Researcher: The target is Fur-regulated basic protein FbpA, from Clostridium: MSIMELNKRDLRHINKNLKYLMEQTTQQYKELNIPLSEKDYILLENAMLKALKNIKIKNKQKYTPKKYRH

The starting nanobody, numbered sequentially along its chain, is: QVQLVESGGGLVQPGGRLRLSCAASGFTSSFLIMQWYRQSPGTERELVAAIVITDGSADYGDSVKGRFTISRDNAKTTVYLEMNSLKPEDTATYYCSALSSKSVYWGRGTQVTVSS

A model of the two together, with the target as the first chain:
Amino acid sequence: MSIMELNKRDLRHINKNLKYLMEQTTQQYKELNIPLSEKDYILLENAMLKALKNIKIKNKQKYTPKKYRH
Amino acid sequence: QVQLVESGGGLVQPGGRLRLSCAASGFTSSFLIMQWYRQSPGTERELVAAIVITDGSADYGDSVKGRFTISRDNAKTTVYLEMNSLKPEDTATYYCSALSSKSVYWGRGTQVTVSS
């Protein structure tokens, strides 16, 4: 059965990846001298969070928890 | 080599509409997010809209919410910004940006001028 919701472990992995990607993005903005306001940072962070959640949900639908016995 | 090319800018009267396009090429993996930024002389670059490539969900800056729509084509290589009810305050250079898991990419921009 596909899991449509994210559990606590999923959310921890997503948050770790989110921190990493936002740090990389912020660093690249600084290197390019492209300002990133706090308001724009939050909007971008929310979009990134949605993207990471969507990827995790797709993967869980493809690989149910019981399938990892293989 | 990733390249982002914006098009569709121009001069338009207040209340008008424009559709911007951003064509992406030269990439080997999918982008996670594509975005539109804009910048007027003397101001900071402002995030206008962002779209999650895999599902098409979108977010907007407060100043354009309800007037602009970001979308993508089926091939997920082109992103659009449909701009309605344009105001002089929307005058800016509009830049396309794409985020992958590795990097941020930028286009060179397209000018939008809203004036009588």

Modeller: All structures and outcomes here are computed predictions, untested by experiment.

Researcher: Does the binder mutant I33V+S103R bind better or worse than the starting design?

Modeller: Neither; predicted binding is about the same, so the start remains our baseline. In CDR1, valine covers target A47 and M48 as isoleucine does, despite being a carbon smaller. In CDR3, serine and arginine alike only graze target Q28. Binder V52 adds a contact with target K50.

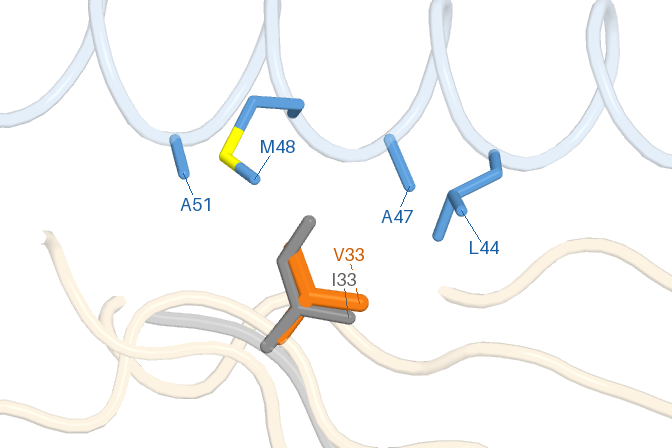
I33V beside target L44, A47, M48 and A51, with the old side chain gray, the new one orange and target residues blue. In every panel, a dashed line is a polar contact in that particular model; a bond that most other predictions lack is treated as absent in the text.

Researcher: Before I order D55T+V104F, does it hurt binding?

Modeller: Yes, predicted binding suffers. In the baseline, D55 in CDR2 hydrogen-bonds to target N54, and V104 in CDR3 nestles against target T25, Q28 and Y29. The mutant has no reliable bound structure, so I can't blame either mutation specifically.

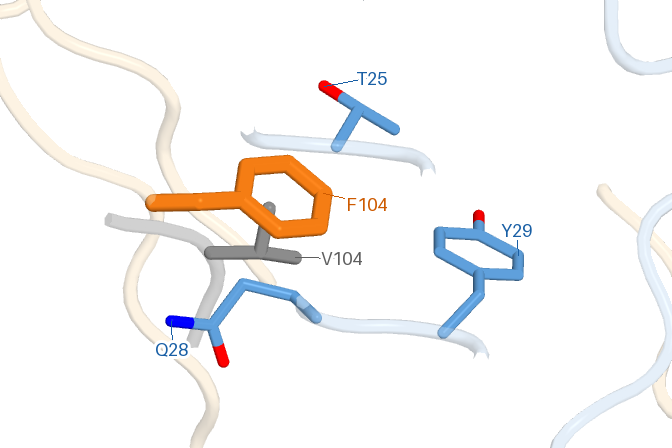
V104F beside target T25, Q28 and Y29.

Researcher: Is Q35F+V104H harmful or helpful?

Modeller: Neither, the predictions suggest. In CDR1, phenylalanine takes over glutamine's contact with target L44. Binder H104 keeps the backbone hydrogen bond to target Q28 and the contact with Y29, but loses valine's packing against T25 and Q28. One mutation may offset the other, and neither is kept.

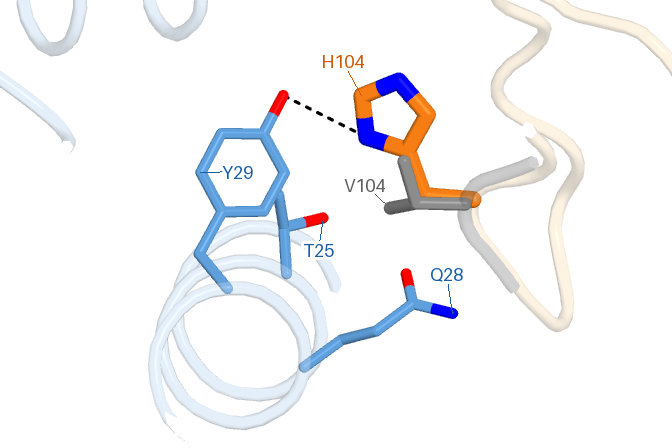
V104H with target T25, Q28 and Y29.

Researcher: Does L32P+D59K improve affinity?

Modeller: No, predicted affinity drops. Binder L32 lies at the edge of target L21, M48, A51 and I55, while binder D59 rests against target L43. Proline could distort CDR1, and lysine reverses a CDR2 charge, but the mutant's placement is too uncertain to support either explanation.

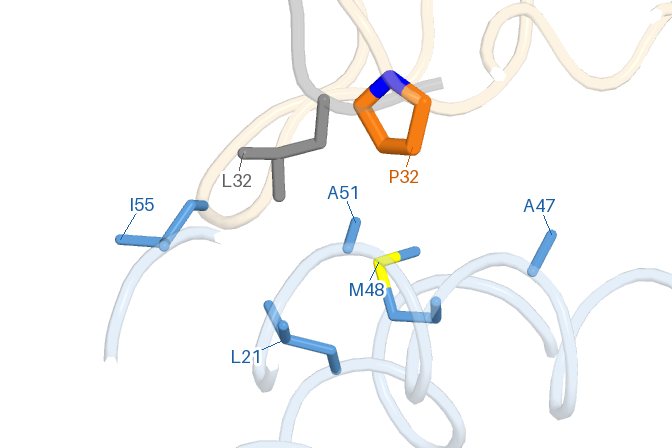
L32P near target L21, A47, M48, A51 and I55.

Researcher: Does A58E+V104F strengthen the binder's hold?

Modeller: No, modelled binding gets weaker, with no dependable docking. A58 in CDR2 has no consistent target contact to lose. Both mutants carrying F104 fare worse, which casts suspicion on fitting that ring against the target helix, though neither isolates it.

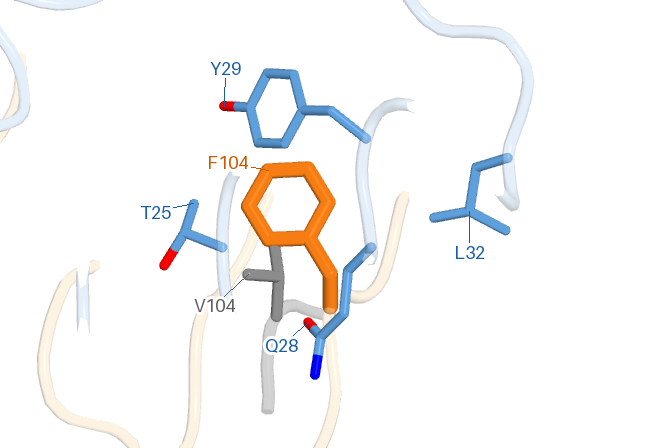
V104F beside target T25, Q28, Y29 and L32.

Researcher: Is S97L+S101G worse than the baseline?

Modeller: Yes, it is predicted to be worse. These CDR3 serines only brush the target, S97 at Y29 and S101 at L21. Added bulk or a looser backbone might disturb the loop, but the mutant's binding geometry is unresolved, and the old contacts don't explain the loss.

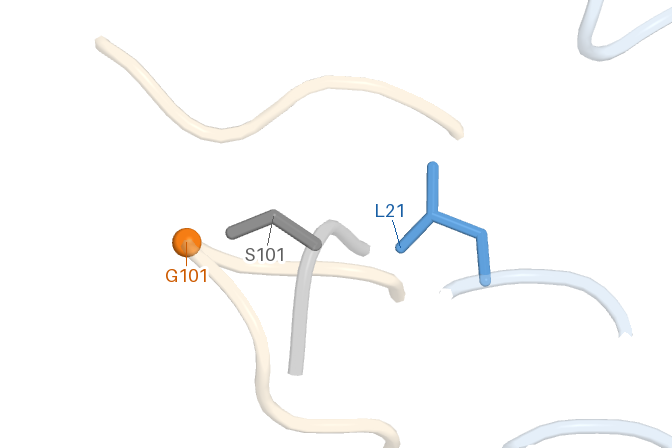
S101G near target L21.

Researcher: Does S101L+S103T bind better or worse?

Modeller: Neither; it computes as about the same. Two glancing contacts become firmer: binder L101 leans on target L21, and binder T103 hydrogen-bonds to target Q28. However, binder L99 loses target M48, so gains along CDR3 may be paid for elsewhere in the loop.

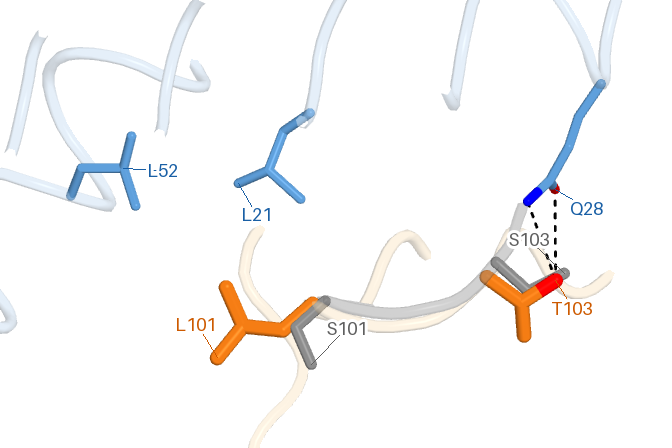
S101L+S103T with target L21, Q28 and L52.

Researcher: Does I33V hurt binding on its own?

Modeller: No, it's essentially neutral in the prediction. Valine again keeps target A47 and M48, and binder V52 again reaches target K50. Isoleucine's extra carbon seems dispensable in this background.

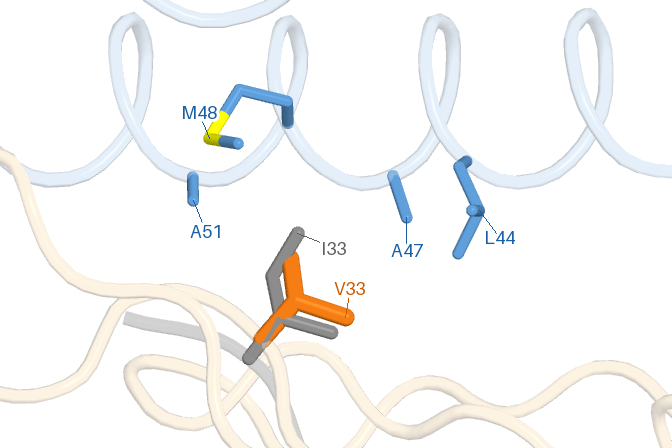
I33V facing target L44, A47, M48 and A51.

Researcher: Is S97M+V104T harmful or helpful?

Modeller: Harmful, going by the prediction. Methionine adds bulk where serine skims target Y29. Threonine keeps valine's branched shape but brings a hydroxyl to the patch at target T25, Q28 and Y29. Burying it could be costly, though there is no trustworthy mutant complex to show this.

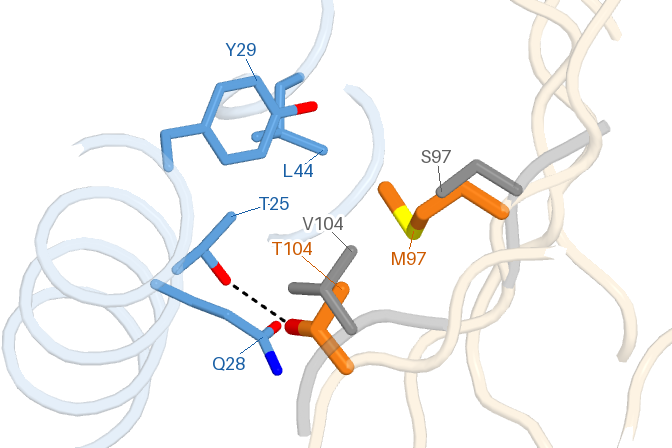
S97M+V104T with target T25, Q28, Y29 and L44.

Researcher: Does V104A improve affinity?

Modeller: No, computed affinity drops, and the binder's position becomes uncertain. Alanine could still offer the backbone hydrogen bond to target Q28, but lacks valine's reach toward T25 and Y29. This single mutation suggests that side-chain packing matters here.

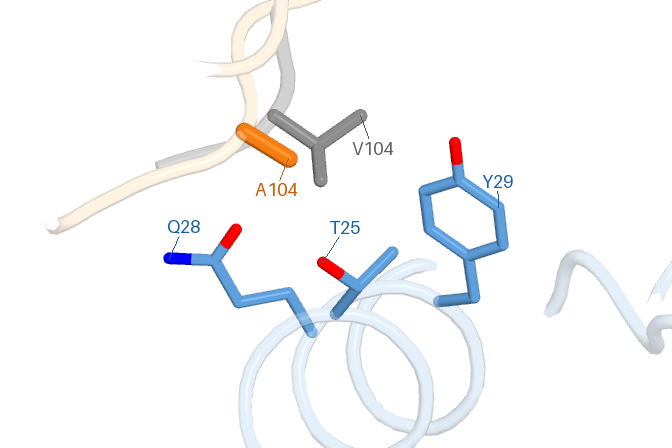
V104A beside target T25, Q28 and Y29.

Researcher: Does T54S+D55K strengthen binding?

Modeller: No, binding is expected to weaken. Binder T54 only skirts target N54 and K58, while binder D55 hydrogen-bonds to target N54. A lysine might be repelled by this lysine-rich stretch of the target, but the mutant's contacts can't be assigned reliably.

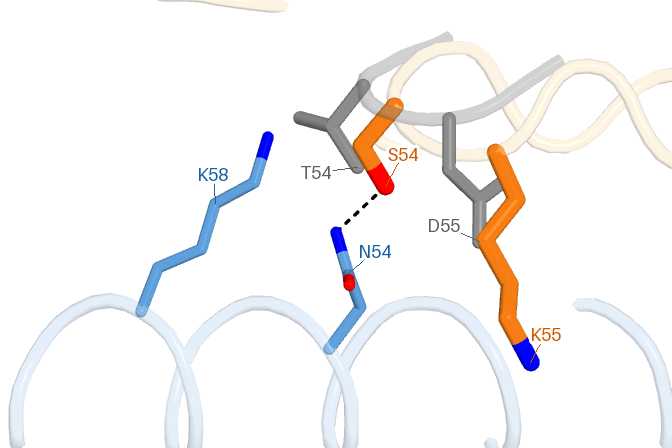
T54S+D55K near target N54 and K58.

Researcher: Is L32K+V52W worse than the baseline?

Modeller: Yes, far worse in the prediction, with no convincing bound arrangement. Lysine brings charge to a position bordering hydrophobic target L21, M48 and I55. In CDR2, tryptophan needs much more room than valine, which already touches target A51. Either could spoil the fit.

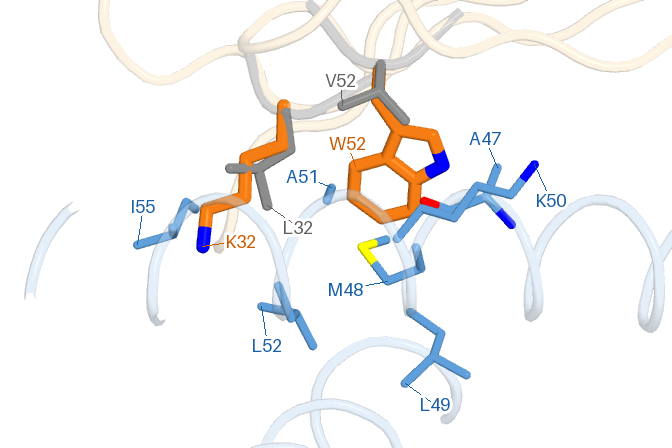
L32K+V52W laid onto the earlier design's pose, with target A47, M48, L49, K50, A51, L52 and I55.

Researcher: I'm deciding whether to order L99N. Does it bind better or worse?

Modeller: Better; predicted binding improves greatly, and this becomes the baseline. Leucine in CDR3 contacts target M48. Asparagine keeps that contact and adds a hydrogen bond to target T25, suggesting that a similarly sized amide suits this partly polar spot. Binder V52 also gains target K50, but neutral mutants do that too, so the hydrogen bond is the likelier explanation.

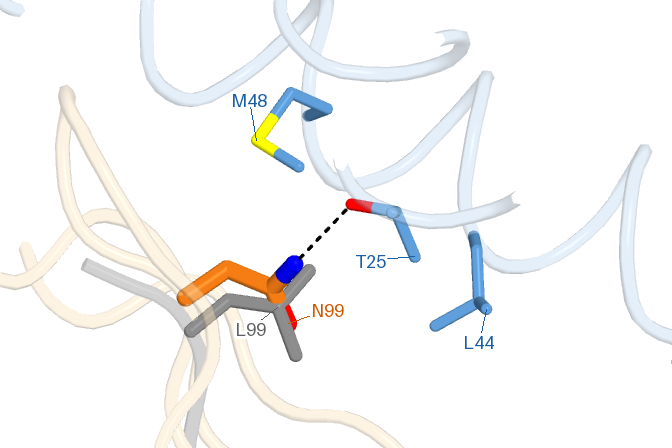
L99N with target T25, L44 and M48.

Researcher: Does adding I33L to that baseline hurt binding?

Modeller: Yes, modelled binding suffers. Binder I33 now touches target L44, A47 and M48. Leucine gives up L44, and neighbouring binder L32 loses target M48. The two isomers are similarly hydrophobic, so branching next to the backbone, which valine shares with isoleucine, probably fits better.

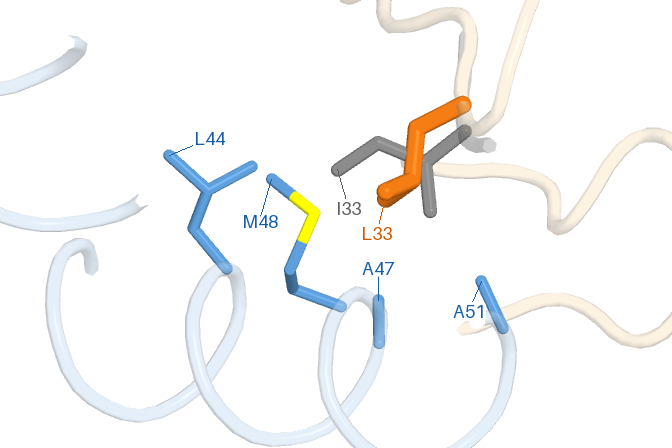
I33L facing target L44, A47, M48 and A51.

Researcher: Is S57I harmful or helpful?

Modeller: Harmful, according to the prediction. Either residue at this CDR2 position makes only marginal contact with target K50, so the contacts don't explain the drop. Isoleucine may add hydrophobic surface with nowhere to bury it.

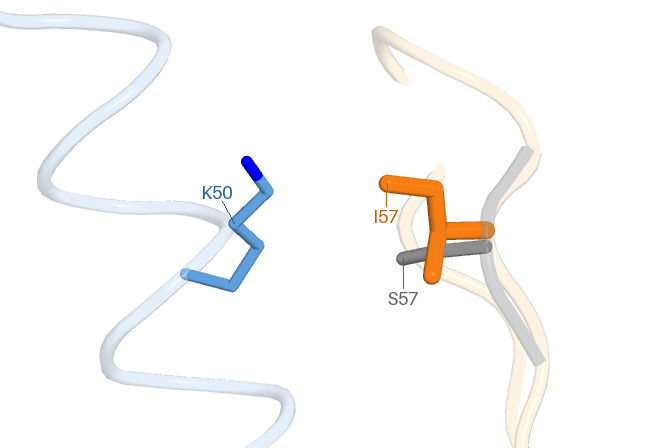
S57I near target K50.

Researcher: Does N99G+S100T improve affinity?

Modeller: No, predicted affinity drops sharply, and no clear binding mode emerges. Glycine removes the side chain that hydrogen-bonds to target T25 and touches M48, whereas binder S100 merely grazes target L21. Losing asparagine is the natural suspect, although threonine's effect isn't separated out.

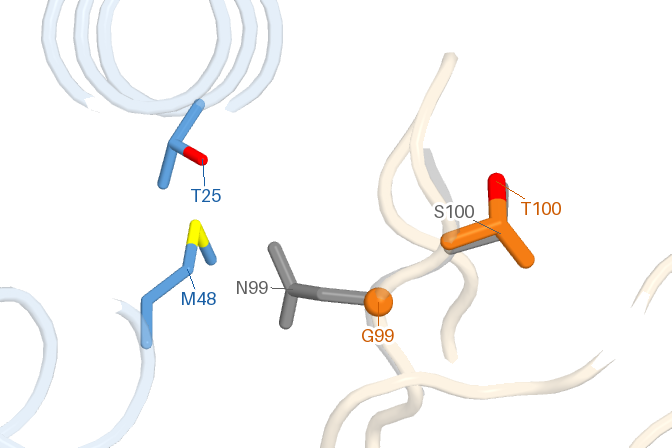
N99G+S100T with target T25 and M48.

Researcher: Does I33V+K102R strengthen the hold on the target?

Modeller: Yes, it strengthens predicted binding, and both mutations join L99N in the baseline. Valine keeps target A47 and M48 but releases L44. In CDR3, lysine's faint contact with target Q28 gives way to arginine's with Q24. The visible gains are in CDR2: binder D55 forms a salt bridge with target K50, and binder S57 hydrogen-bonds to that lysine and rests against it. The binder may settle differently, but I can't credit either mutation, since the neutral result for I33V alone comes from a design without N99.

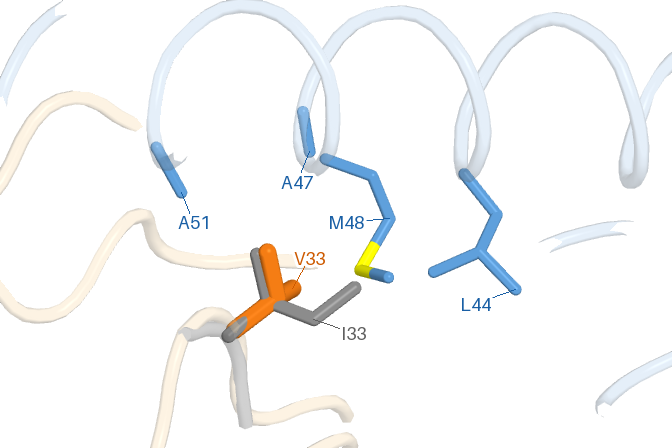
I33V beside target L44, A47, M48 and A51.

Researcher: Is A50F+V52T worse than that baseline?

Modeller: Yes, it is predicted to be far worse. In CDR2, phenylalanine presses against target L43 and A47, which alanine hardly reaches, and binder T54 gains target I55. But of valine's target partners A47, K50 and A51, threonine keeps only A51. Binder L47 also loses its backbone hydrogen bond to target D40, and binder L32 and S57 lose their packing against target M48 and K50, respectively. The ring may wedge the surfaces apart, or threonine may be too polar for its site.

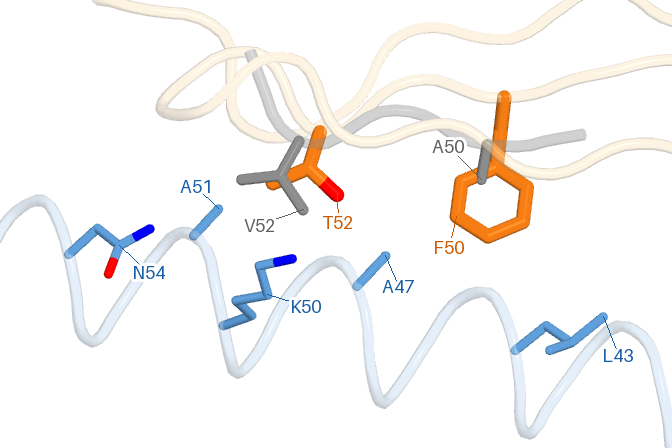
A50F+V52T with target L43, A47, K50, A51 and N54.

Researcher: Does T54S+S103N bind better or worse?

Modeller: Better; predicted binding improves, and both mutations are kept. Serine preserves the hydrogen bond that threonine makes to target N54 in the baseline, while binder position 103 stays at the fringe of target Q28. Binder R102 gains a backbone hydrogen bond to that glutamine, but binder S57 loses its hydrogen bond and packing with target K50. Small loop adjustments may be responsible, though this exchange doesn't clearly explain the gain.

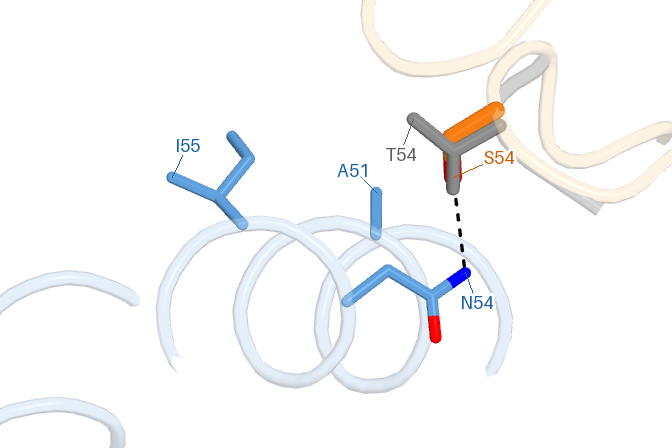
T54S near target A51, N54 and I55.

Researcher: Which design is best overall?

Modeller: The one carrying I33V+T54S+L99N+K102R+S103N, which has a confidently modelled interface and is predicted to bind far better than the start: QVQLVESGGGLVQPGGRLRLSCAASGFTSSFLVMQWYRQSPGTERELVAAIVISDGSADYGDSVKGRFTISRDNAKTTVYLEMNSLKPEDTATYYCSANSSRNVYWGRGTQVTVSS

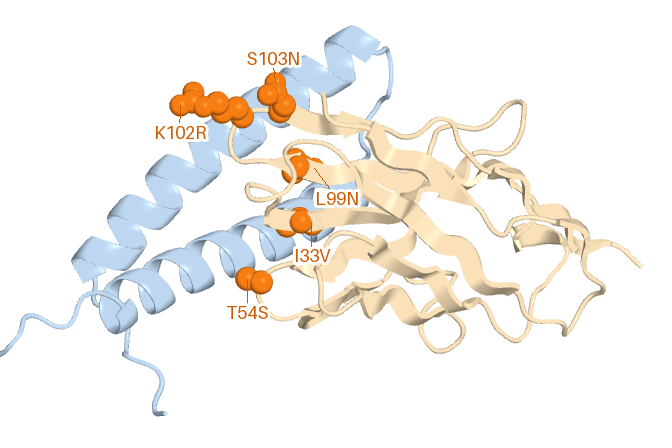
The whole final complex, with the target pale blue, the binder pale orange and side chains that differ from the start as orange spheres.

Researcher: What does this target want from a binder?

Modeller: The predictions favor compact hydrophobic side chains against its helices, with well-placed polar partners. The clearest gain is asparagine at binder position 99, engaging target T25 and M48. Valine suits position 104, against target T25, Q28 and Y29, and position 52, against target A47, K50 and A51. Position 33 takes valine or isoleucine over target A47 and M48.

Around these, binder S54 and D55 hydrogen-bond to target N54, and D55 pairs with target K50. The binder's S54, R102 and N103 are supported only as parts of paired mutations. The unchanged framework contributes too: Y37 and W106 meet target Y29, E44 and R45 meet the target loop at P35 and I34, and L47 meets target D40, L43 and L44.

The predictions argue against alanine at binder position 104, leucine at 33 and isoleucine at 57. Paired mutations also warn, less specifically, against glycine at 99, phenylalanine at 104, proline or lysine at 32, replacing D55, and large aromatics at 50 or 52. They favor adding a contact while keeping the surrounding packing intact.